Engineer: The target is the flagellar chaperone FliT from an unclassified Shewanella, possibly one domain of it; the binder is a nanobody, numbered straight along its chain.

Target sequence: MTSQQSALAQVNQDVAATLAALANTPSEDVNSDDLVSKLQELSLQRQNILDVLLADETLTDVSFWQEQWQLTQTFSQGAIEARDHRQSLLHAGRQTTRHINMYQSIDDNR

Starting nanobody sequence: DVQLQESGGGLVQAGGSLRLSCAASGSISNFLAMGWWRQAPGKEREFVARITGGGTTYLADSVKGRFTISIDSAENTLALQMNRLKPEDTAVYYCFALAENEYWGQGTQVTVSS

Predicted structure:
């Protein structure tokens, strides 16, 4: 396992733990804002590591990439659910468009 | 399940340009990477260009500065702009996507005449 693969494994664990913590923390809790910021930082870090590994043409292990794809789906769904839950509590009944990771933001990155 | 369809291949004079497109029949949301590979007769398939889900692009040294890879998310298509084409660029060009599986298109022929 290369150093980048080890870093990816660690970031994956940290994302999963942060999403779990968000699921158990009410949005009005002061820790909720810290957890959202941590999730955003970890998601960016994870994408940077994936970009490096995807540039490595020798890394052709299908099961490794299938695992990373599945984790990306799981993390994206968890992040959407965490954001929707928080918006529901703060904005009573208003449902915004679905959120996706770094390609879309609440700030409308036009 | 994703199906990939290439278009834009053909015959072009050396020094000319072509734009290849790859339309995906299913959603390409959260793909890890998409790209282009090519295979000339009697040779192994070789990497040409890749774009990651994060938007980072990577090009083979032989095409760097001449080819540009991009995604049109509104059209759900991958593009390869090929400029200053050389006879050695002659090959079948395959669209590739990495998601839950590896997906390949059927290929489109590019022929560059001198």
């Amino acid at each position: 396992m290369t150093s980048q693969q080890s870093a990816l494994a660690q970031v994956n664990q940290d994302v999963a733990a942060t999403l779990a913590a968000l699921a158990n923390t009410p949005s009005e809790d002061v820790n909720s804002d810290d957890l959202v910021s941590k999730l955003q930082e970890l998601s960016l870090q994870r994408q940077n590591i994936l970009d490096v590994l995807l540039a490595d043409e020798t890394l052709t292990d299908v099961s490794f990439w299938q695992e990373q794809w599945q984790l990306t789906q799981t993390f994206s769904q968890g992040a959407i659910e965490a954001r929707d839950h928080r918006q529901s509590l703060l904005h009573a009944g208003r449902q915004t468009t679905r959120h996706i990771n770094m390609y879309q933001s609440i700030d409308d990155n036009r | 399940d994703v199906q990939l369809q290439e278009s834009g291949g053909g015959l072009v004079q050396a020094g000319g340009s072509l734009r290849l497109s790859c339309a995906a029949s299913g959603s390409i949301s959260n793909f890890l990477a998409m790209g282009w590979w090519r295979q000339a007769p009697g040779k192994e398939r070789e990497f040409v260009a890749r774009i990651t889900g994060g938007g980072t692009t990577y090009l083979a040294d032989s095409v760097k500065g001449r080819f540009t890879i991009s995604i049109d998310s509104a059209e759900n298509t991958l593009a390869l702009q090929m400029n200053r084409l050389k006879p050695e660029d002659t090959a079948v060009y395959y669209c590739f996507a990495l998601a839950e599986n590896e997906y390949w298109g059927q290929g489109t022929q590019v022929t560059v005449s001198s």

Where do they meet?

Analyst: Mostly on helical target residues: Asp51, Leu54 and Ala55 in one stretch, Trp65, Gln66, Trp69 and Gln73 in another. In the binder's CDR1, Leu32 sits against target Leu54, Trp65 and Trp69, and Asn30 hydrogen-bonds to Gln73. In CDR2, Thr52 and Thr56 hydrogen-bond to Asp51, and the Arg50 side chain bonds to the backbone of Leu54. In CDR3, Leu98 meets Trp65, Ala99 and Glu100 meet Trp69, and Asn101 bonds to Gln66. Every structure and effect discussed here is computed; no binding has been measured.

Engineer: The first variant combines L32D in CDR1 with T56G and Y58A in CDR2. What is at stake?

Analyst: Leu32 fills the greasy patch, Thr56 holds Asp51, and Tyr58 only grazes Ala55. The predicted effect is strongly negative, and the working design stays unchanged. The model finds no reliable placement, so there are no new contacts to read. Losing both greasy and polar contacts may explain it, but the three substitutions can't be separated here.

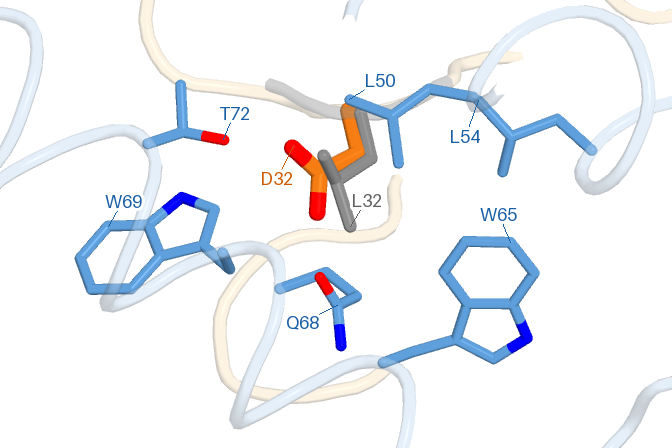
L32D in close-up, old side chain gray, new one orange, and target residues including Leu54, Trp65 and Trp69 blue. These views use one predicted model apiece and draw its polar contacts as dashes; the discussion ignores those that don't recur across predictions.

Engineer: And L32D by itself?

Analyst: The same leucine contacts with Leu54, Trp65 and Trp69 are at risk. Computed binding goes down sharply, again without a trustworthy pose, so the substitution is dropped. Aspartate's charge probably suits this nonpolar surface badly, and this one change is enough for a large loss.

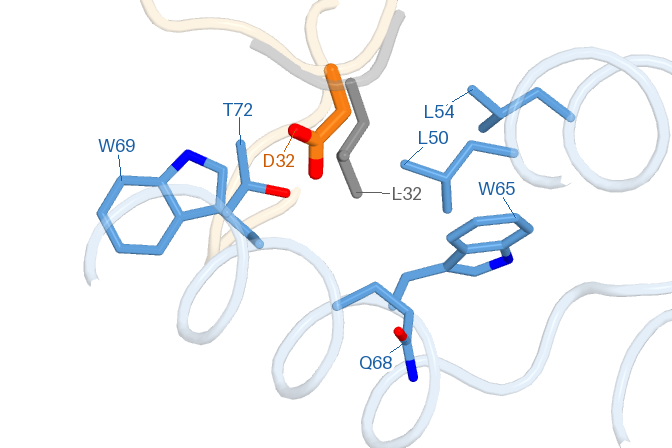
L32D alone, shown with target Leu54, Trp65 and Trp69.

Engineer: Next come three lysines in CDR2: G54K, G55K and Y58K. What do the old residues do?

Analyst: Little. Gly54 brushes Gln47, Gly55 has no steady contact, and Tyr58 lightly meets Ala55. Even so, the variant is a far poorer predicted binder and is set aside. No dependable pose emerges. Three long, charged side chains may crowd this edge, though the trio hides which matters.

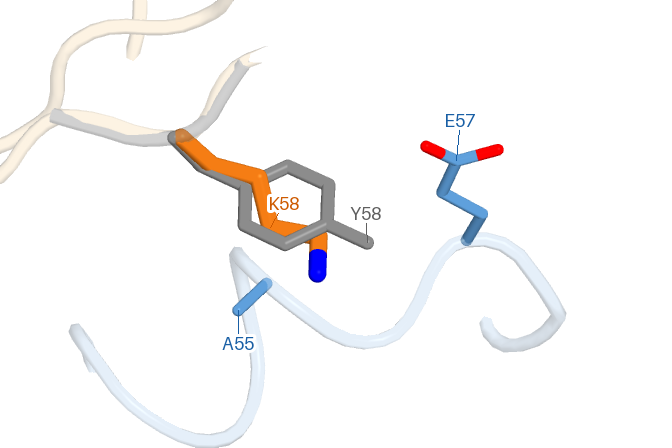
Y58K beside target Ala55 and Glu57.

Engineer: What about N30Q with T52I and G54H?

Analyst: Asn30 bonds to Gln73, Thr52 bonds to Asp51 and also touches Leu54, and Gly54 skims Gln47. Predicted affinity is much lower, so none of the three is kept. The new interface can't be modelled with confidence. Isoleucine can't replace threonine's side-chain hydrogen bond, a plausible contributor, but the blame remains shared.

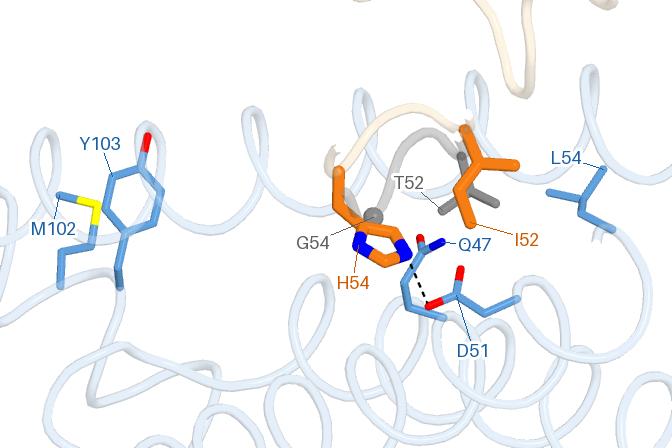
T52I and G54H near target Gln47, Asp51 and Leu54.

Engineer: Now a single CDR3 substitution, E100R. Glu100 lies against Trp69 and bonds through its backbone to Gln66.

Analyst: This one is predicted to stabilize the complex, and it becomes the working design. Arg100 still rests against Trp69, while the backbone bond to Gln66 is no longer listed. The contacts alone therefore don't explain the gain.

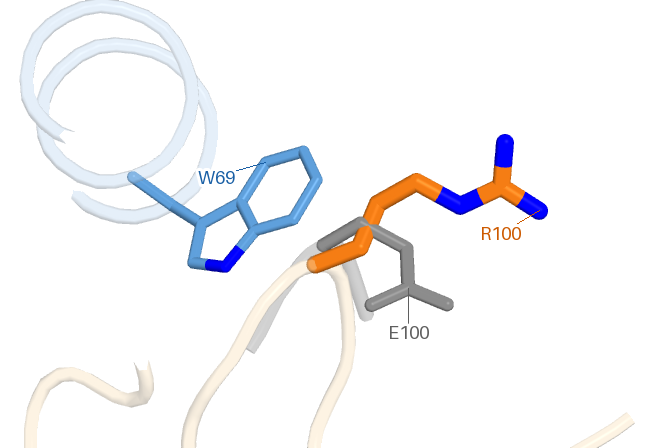
E100R against target Trp69.

Engineer: With Arg100 in place, G53S and T57I go into CDR2. Do the old residues matter?

Analyst: Gly53 just reaches Gln47, and Thr57 has no steady contact. The predicted effect is about neutral, so the working design stands. Ser53 gains a hydrogen bond to Gln47, Ile57 still touches nothing steadily, and the pose shifts: Thr56 now meets Asp51 while Asn30 loses Thr72. The new polar contact is perhaps offset by that loss.

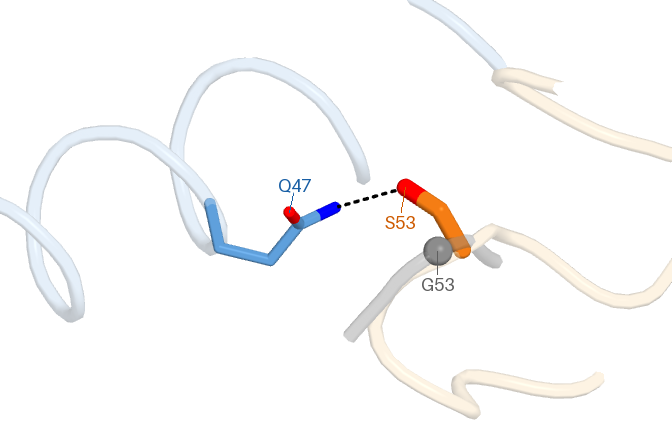
G53S next to target Gln47.

Engineer: The next variant spans all three loops: L32R, G53L and A99G.

Analyst: Leu32 currently rests on Trp65 and Trp69, Gly53 lightly touches Gln47, and Ala99 lies on Trp69. The combination is predicted to destabilize the complex severely, and it is rejected. The binder adopts a different pose: Arg32 meets Leu54, and Leu53 gathers a broad set of contacts including Trp65 and Trp69, yet Gly99 has none. A charged group at 32 may cost more than Leu53 recovers, though the changes aren't isolated.

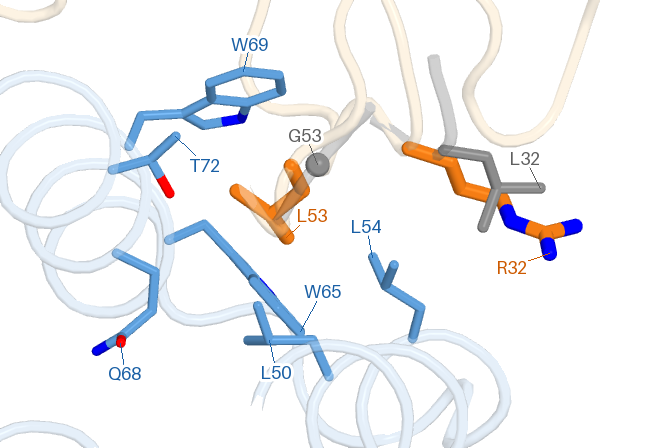
G53L and L32R with target Leu54, Trp65 and Trp69.

Engineer: Then three neighbours in CDR1: S29M, N30M and F31T.

Analyst: Ser29 and Asn30 both bond to Trp69 through their backbones. Asn30 also touches Thr72 and Gln73 and bonds to Gln73, while Phe31 skims Trp69. Computed binding hardly moves, so these aren't adopted. Met30 makes backbone bonds to Trp69 and Gln73, Met29 and Thr31 have no steady contact, and Thr56 gains Asp51 as the pose shifts. Backbone bonds, which don't depend directly on side-chain type, may explain the tolerance.

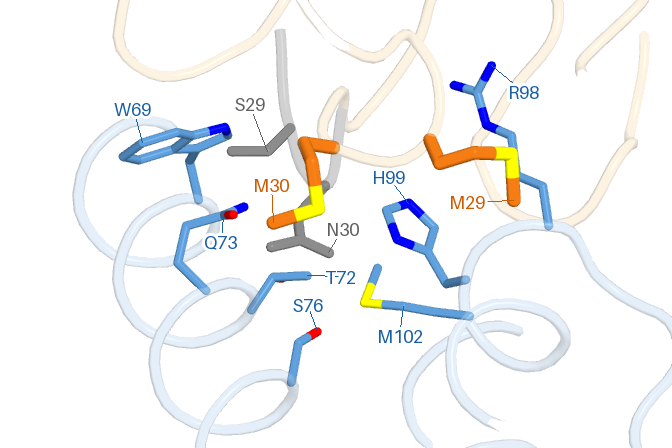
N30M and S29M around target Trp69, Thr72 and Gln73.

Engineer: How does N30Q fare when paired with Y58N?

Analyst: Asn30 has the contacts just described, and Tyr58 has no steady one in the working design. This pair is a better predicted binder and is carried forward. Gln30 bonds through its backbone to Trp69 and Gln73, Asn58 grazes Ala55, and Thr56 now rests against Asp51. Swapping a large aromatic for a smaller polar residue at 58 may ease the fit, but neither substitution can claim the gain.

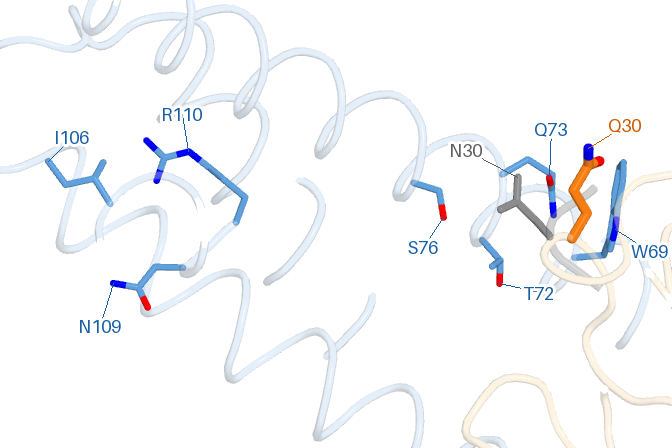
N30Q with target Trp69, Thr72 and Gln73.

Engineer: Two CDR2 positions near Asp51 now change: T52H and G54E.

Analyst: Thr52 bonds to Asp51 and touches Leu54; Gly54 lightly meets Gln47 and Asp51. Predicted affinity falls a long way, and both are discarded. No credible pose results. Glu54 would bring negative charge towards negative Asp51, a likely penalty, though His52 may share the blame.

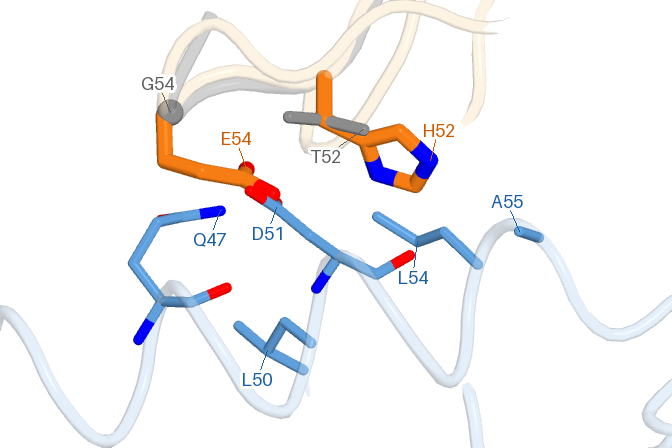
G54E and T52H near target Gln47, Asp51 and Leu54.

Engineer: What if the nonpolar contacts are reworked with L32V, R50Y and L98Y?

Analyst: Leu32 contacts Trp65, Gln68 and Trp69, Arg50 lies on Leu54, and Leu98 covers Trp65. The predicted effect is strongly negative; the working design is kept. The new contacts can't be read reliably. Valine is smaller than leucine and tyrosine is bulkier and more polar, so the fit probably suffers, but no one position is singled out.

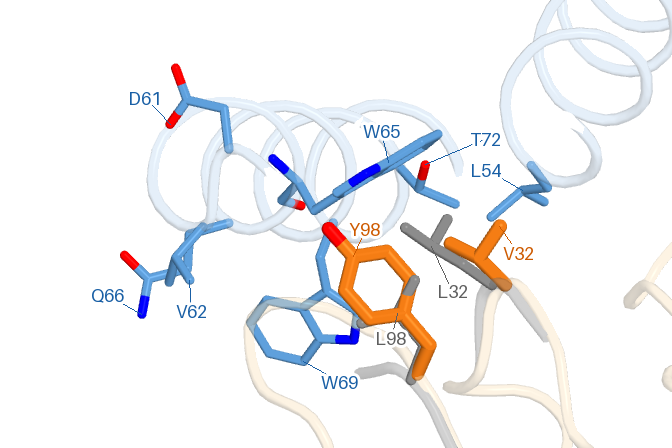
L32V and L98Y with target Leu54, Trp65 and Trp69.

Engineer: And an aromatic at 32, L32F, together with T52S?

Analyst: Leu32 has its two tryptophans and Gln68; Thr52 has Asp51 and Leu54. Computed binding drops heavily, so neither goes forward. Again, the pose is too uncertain to interpret. Phenylalanine may be too large for this spot, while serine keeps the hydroxyl but loses a methyl group. Their effects remain mixed.

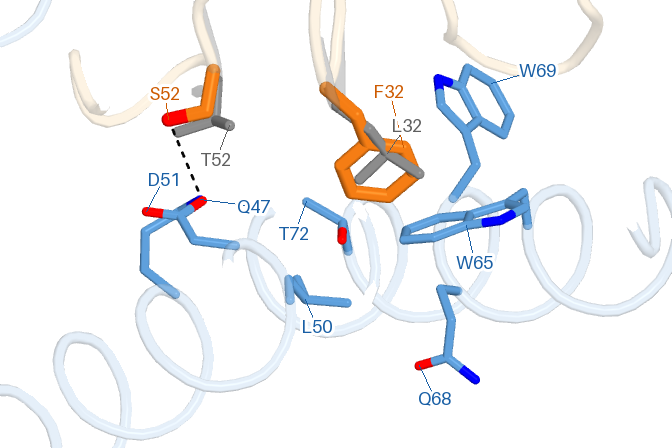
L32F and T52S near target Asp51, Trp65 and Trp69.

Engineer: L32I is subtler: same size, different branching.

Analyst: It puts the same contacts with Trp65, Gln68 and Trp69 at stake. Yet it is a far poorer predicted binder, and leucine stays. The model offers no firm placement. Since isoleucine is just as nonpolar, side-chain shape is the likelier reason.

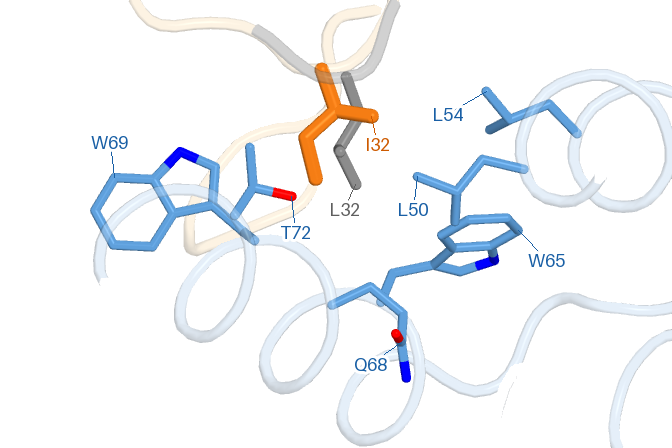
L32I with target Trp65, Gln68 and Trp69.

Engineer: Back in CDR3: A99G, R100E and E102R. The middle one restores the original glutamate.

Analyst: Ala99 lies on Trp69; Arg100 does too, with a backbone bond to Gln66; Glu102 has no steady contact. Predicted affinity is higher, and all three enter the working design. Gly99 only skims Trp69, Glu100 keeps both of Arg100's contacts, and Arg102 lightly reaches Leu59, Thr60 and Trp65. That added reach may help, but the gain belongs to the set.

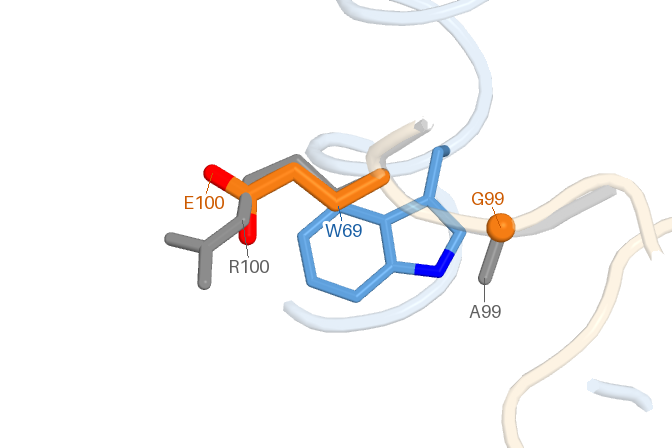
R100E and A99G by target Trp69.

Engineer: Now Q30D, T56V and E100R together.

Analyst: Gln30 holds Trp69 and Gln73 through its backbone, Thr56 bonds to and touches Asp51, and Glu100 has Gln66 and Trp69. The predicted effect is close to nil, so nothing changes in the working design. Asp30 and Arg100 retain the old contacts, and Val56 still touches Asp51 but loses the hydrogen bond. With most contacts preserved, a flat result is reasonable.

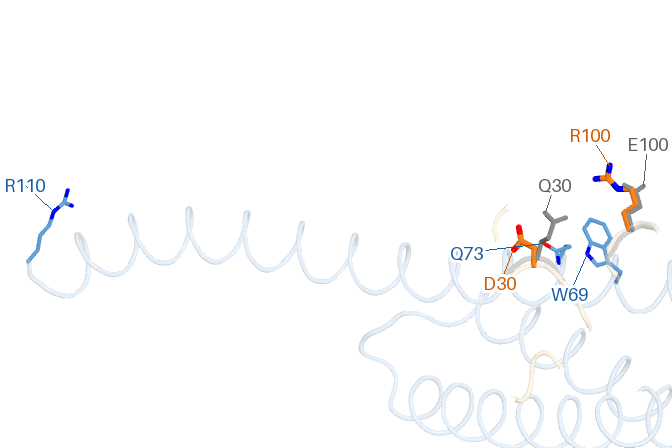
Q30D and E100R near target Trp69 and Gln73.

Engineer: T52I alone?

Analyst: Thr52 bonds to Asp51 and lies against it and Leu54. The substitution is predicted to destabilize the complex badly, and threonine is retained. Ile52 still touches both residues, but its hydrogen bond is gone, and Thr56 loses its contacts with Asp51 too. A nonpolar side chain probably leaves the charged aspartate poorly satisfied.

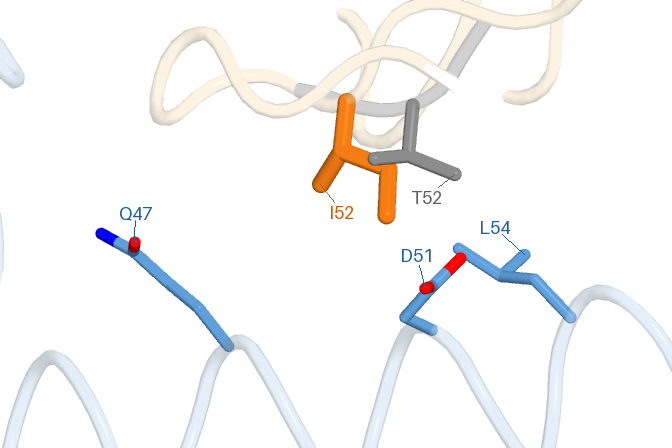
T52I with target Gln47, Asp51 and Leu54.

Engineer: And F31D with N58F?

Analyst: Phe31 grazes Arg110, and Asn58 grazes Ala55. Computed binding goes down by a large margin, so the pair is refused. Asp31 has no steady contact and Phe58 rests on Asp51, while Leu32 loses Thr72 and Glu100 loses its backbone bond to Gln66. A bulky aromatic beside a charged residue may be a poor match, but the two changes aren't separated.

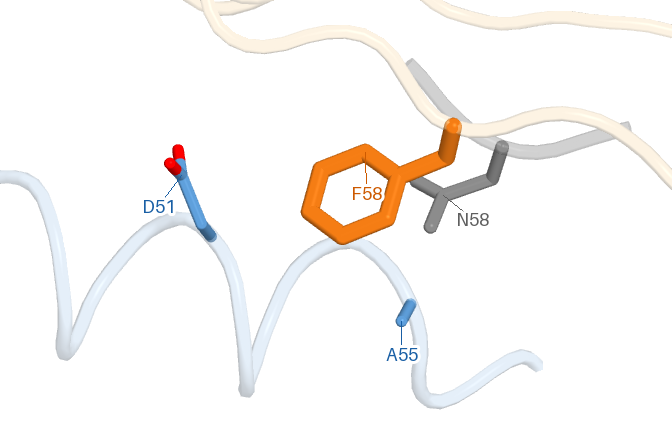
N58F near target Asp51 and Ala55.

Engineer: Which design comes out on top, then?

Analyst: The one formed by A99G, R100E and E102R. Against the start it carries N30Q, Y58N, A99G and E102R, with Glu100 restored, and it is a far better predicted binder.

Final nanobody sequence: DVQLQESGGGLVQAGGSLRLSCAASGSISQFLAMGWWRQAPGKEREFVARITGGGTTNLADSVKGRFTISIDSAENTLALQMNRLKPEDTAVYYCFALGENRYWGQGTQVTVSS

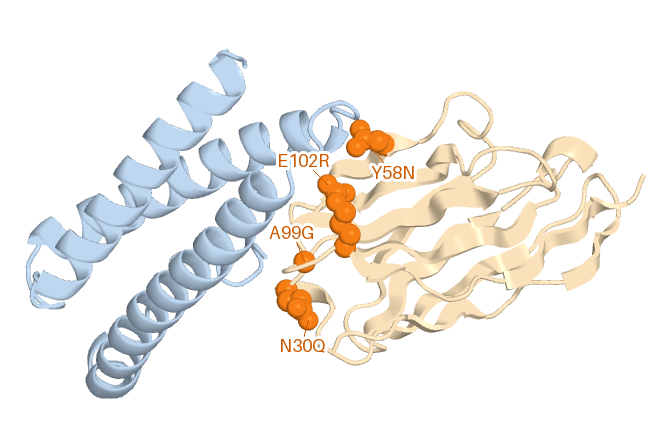
The whole final complex, target pale blue and binder pale orange, with side chains that differ from the start as orange spheres.

Engineer: What does this target want from a binder?

Analyst: The predictions favor leucine at 32, against Trp65 and Trp69. Aspartate and isoleucine each fail alone there, and valine, phenylalanine and arginine appear only in losing combinations. They also favor threonine at 52, bonding to Asp51: isoleucine fails alone, while histidine and serine lose in company. Thr56 supports the same aspartate, but valine is tolerated within a neutral set.

Leu98 on Trp65 and Arg50 by Leu54 look worth keeping, though they are tested only together with a change at 32. Position 30 is forgiving, since its backbone does much of the bonding. Position 100 accepts glutamate or arginine beside Trp69. Asn58, Gly99 and Arg102 each arrive in a winning group, so their separate value is unknown.

The things to avoid are charge or altered shape at 32 and loss of the polar contact at 52. Bulk or charge at 54 and 58 is a more tentative warning, because those changes were never tested alone.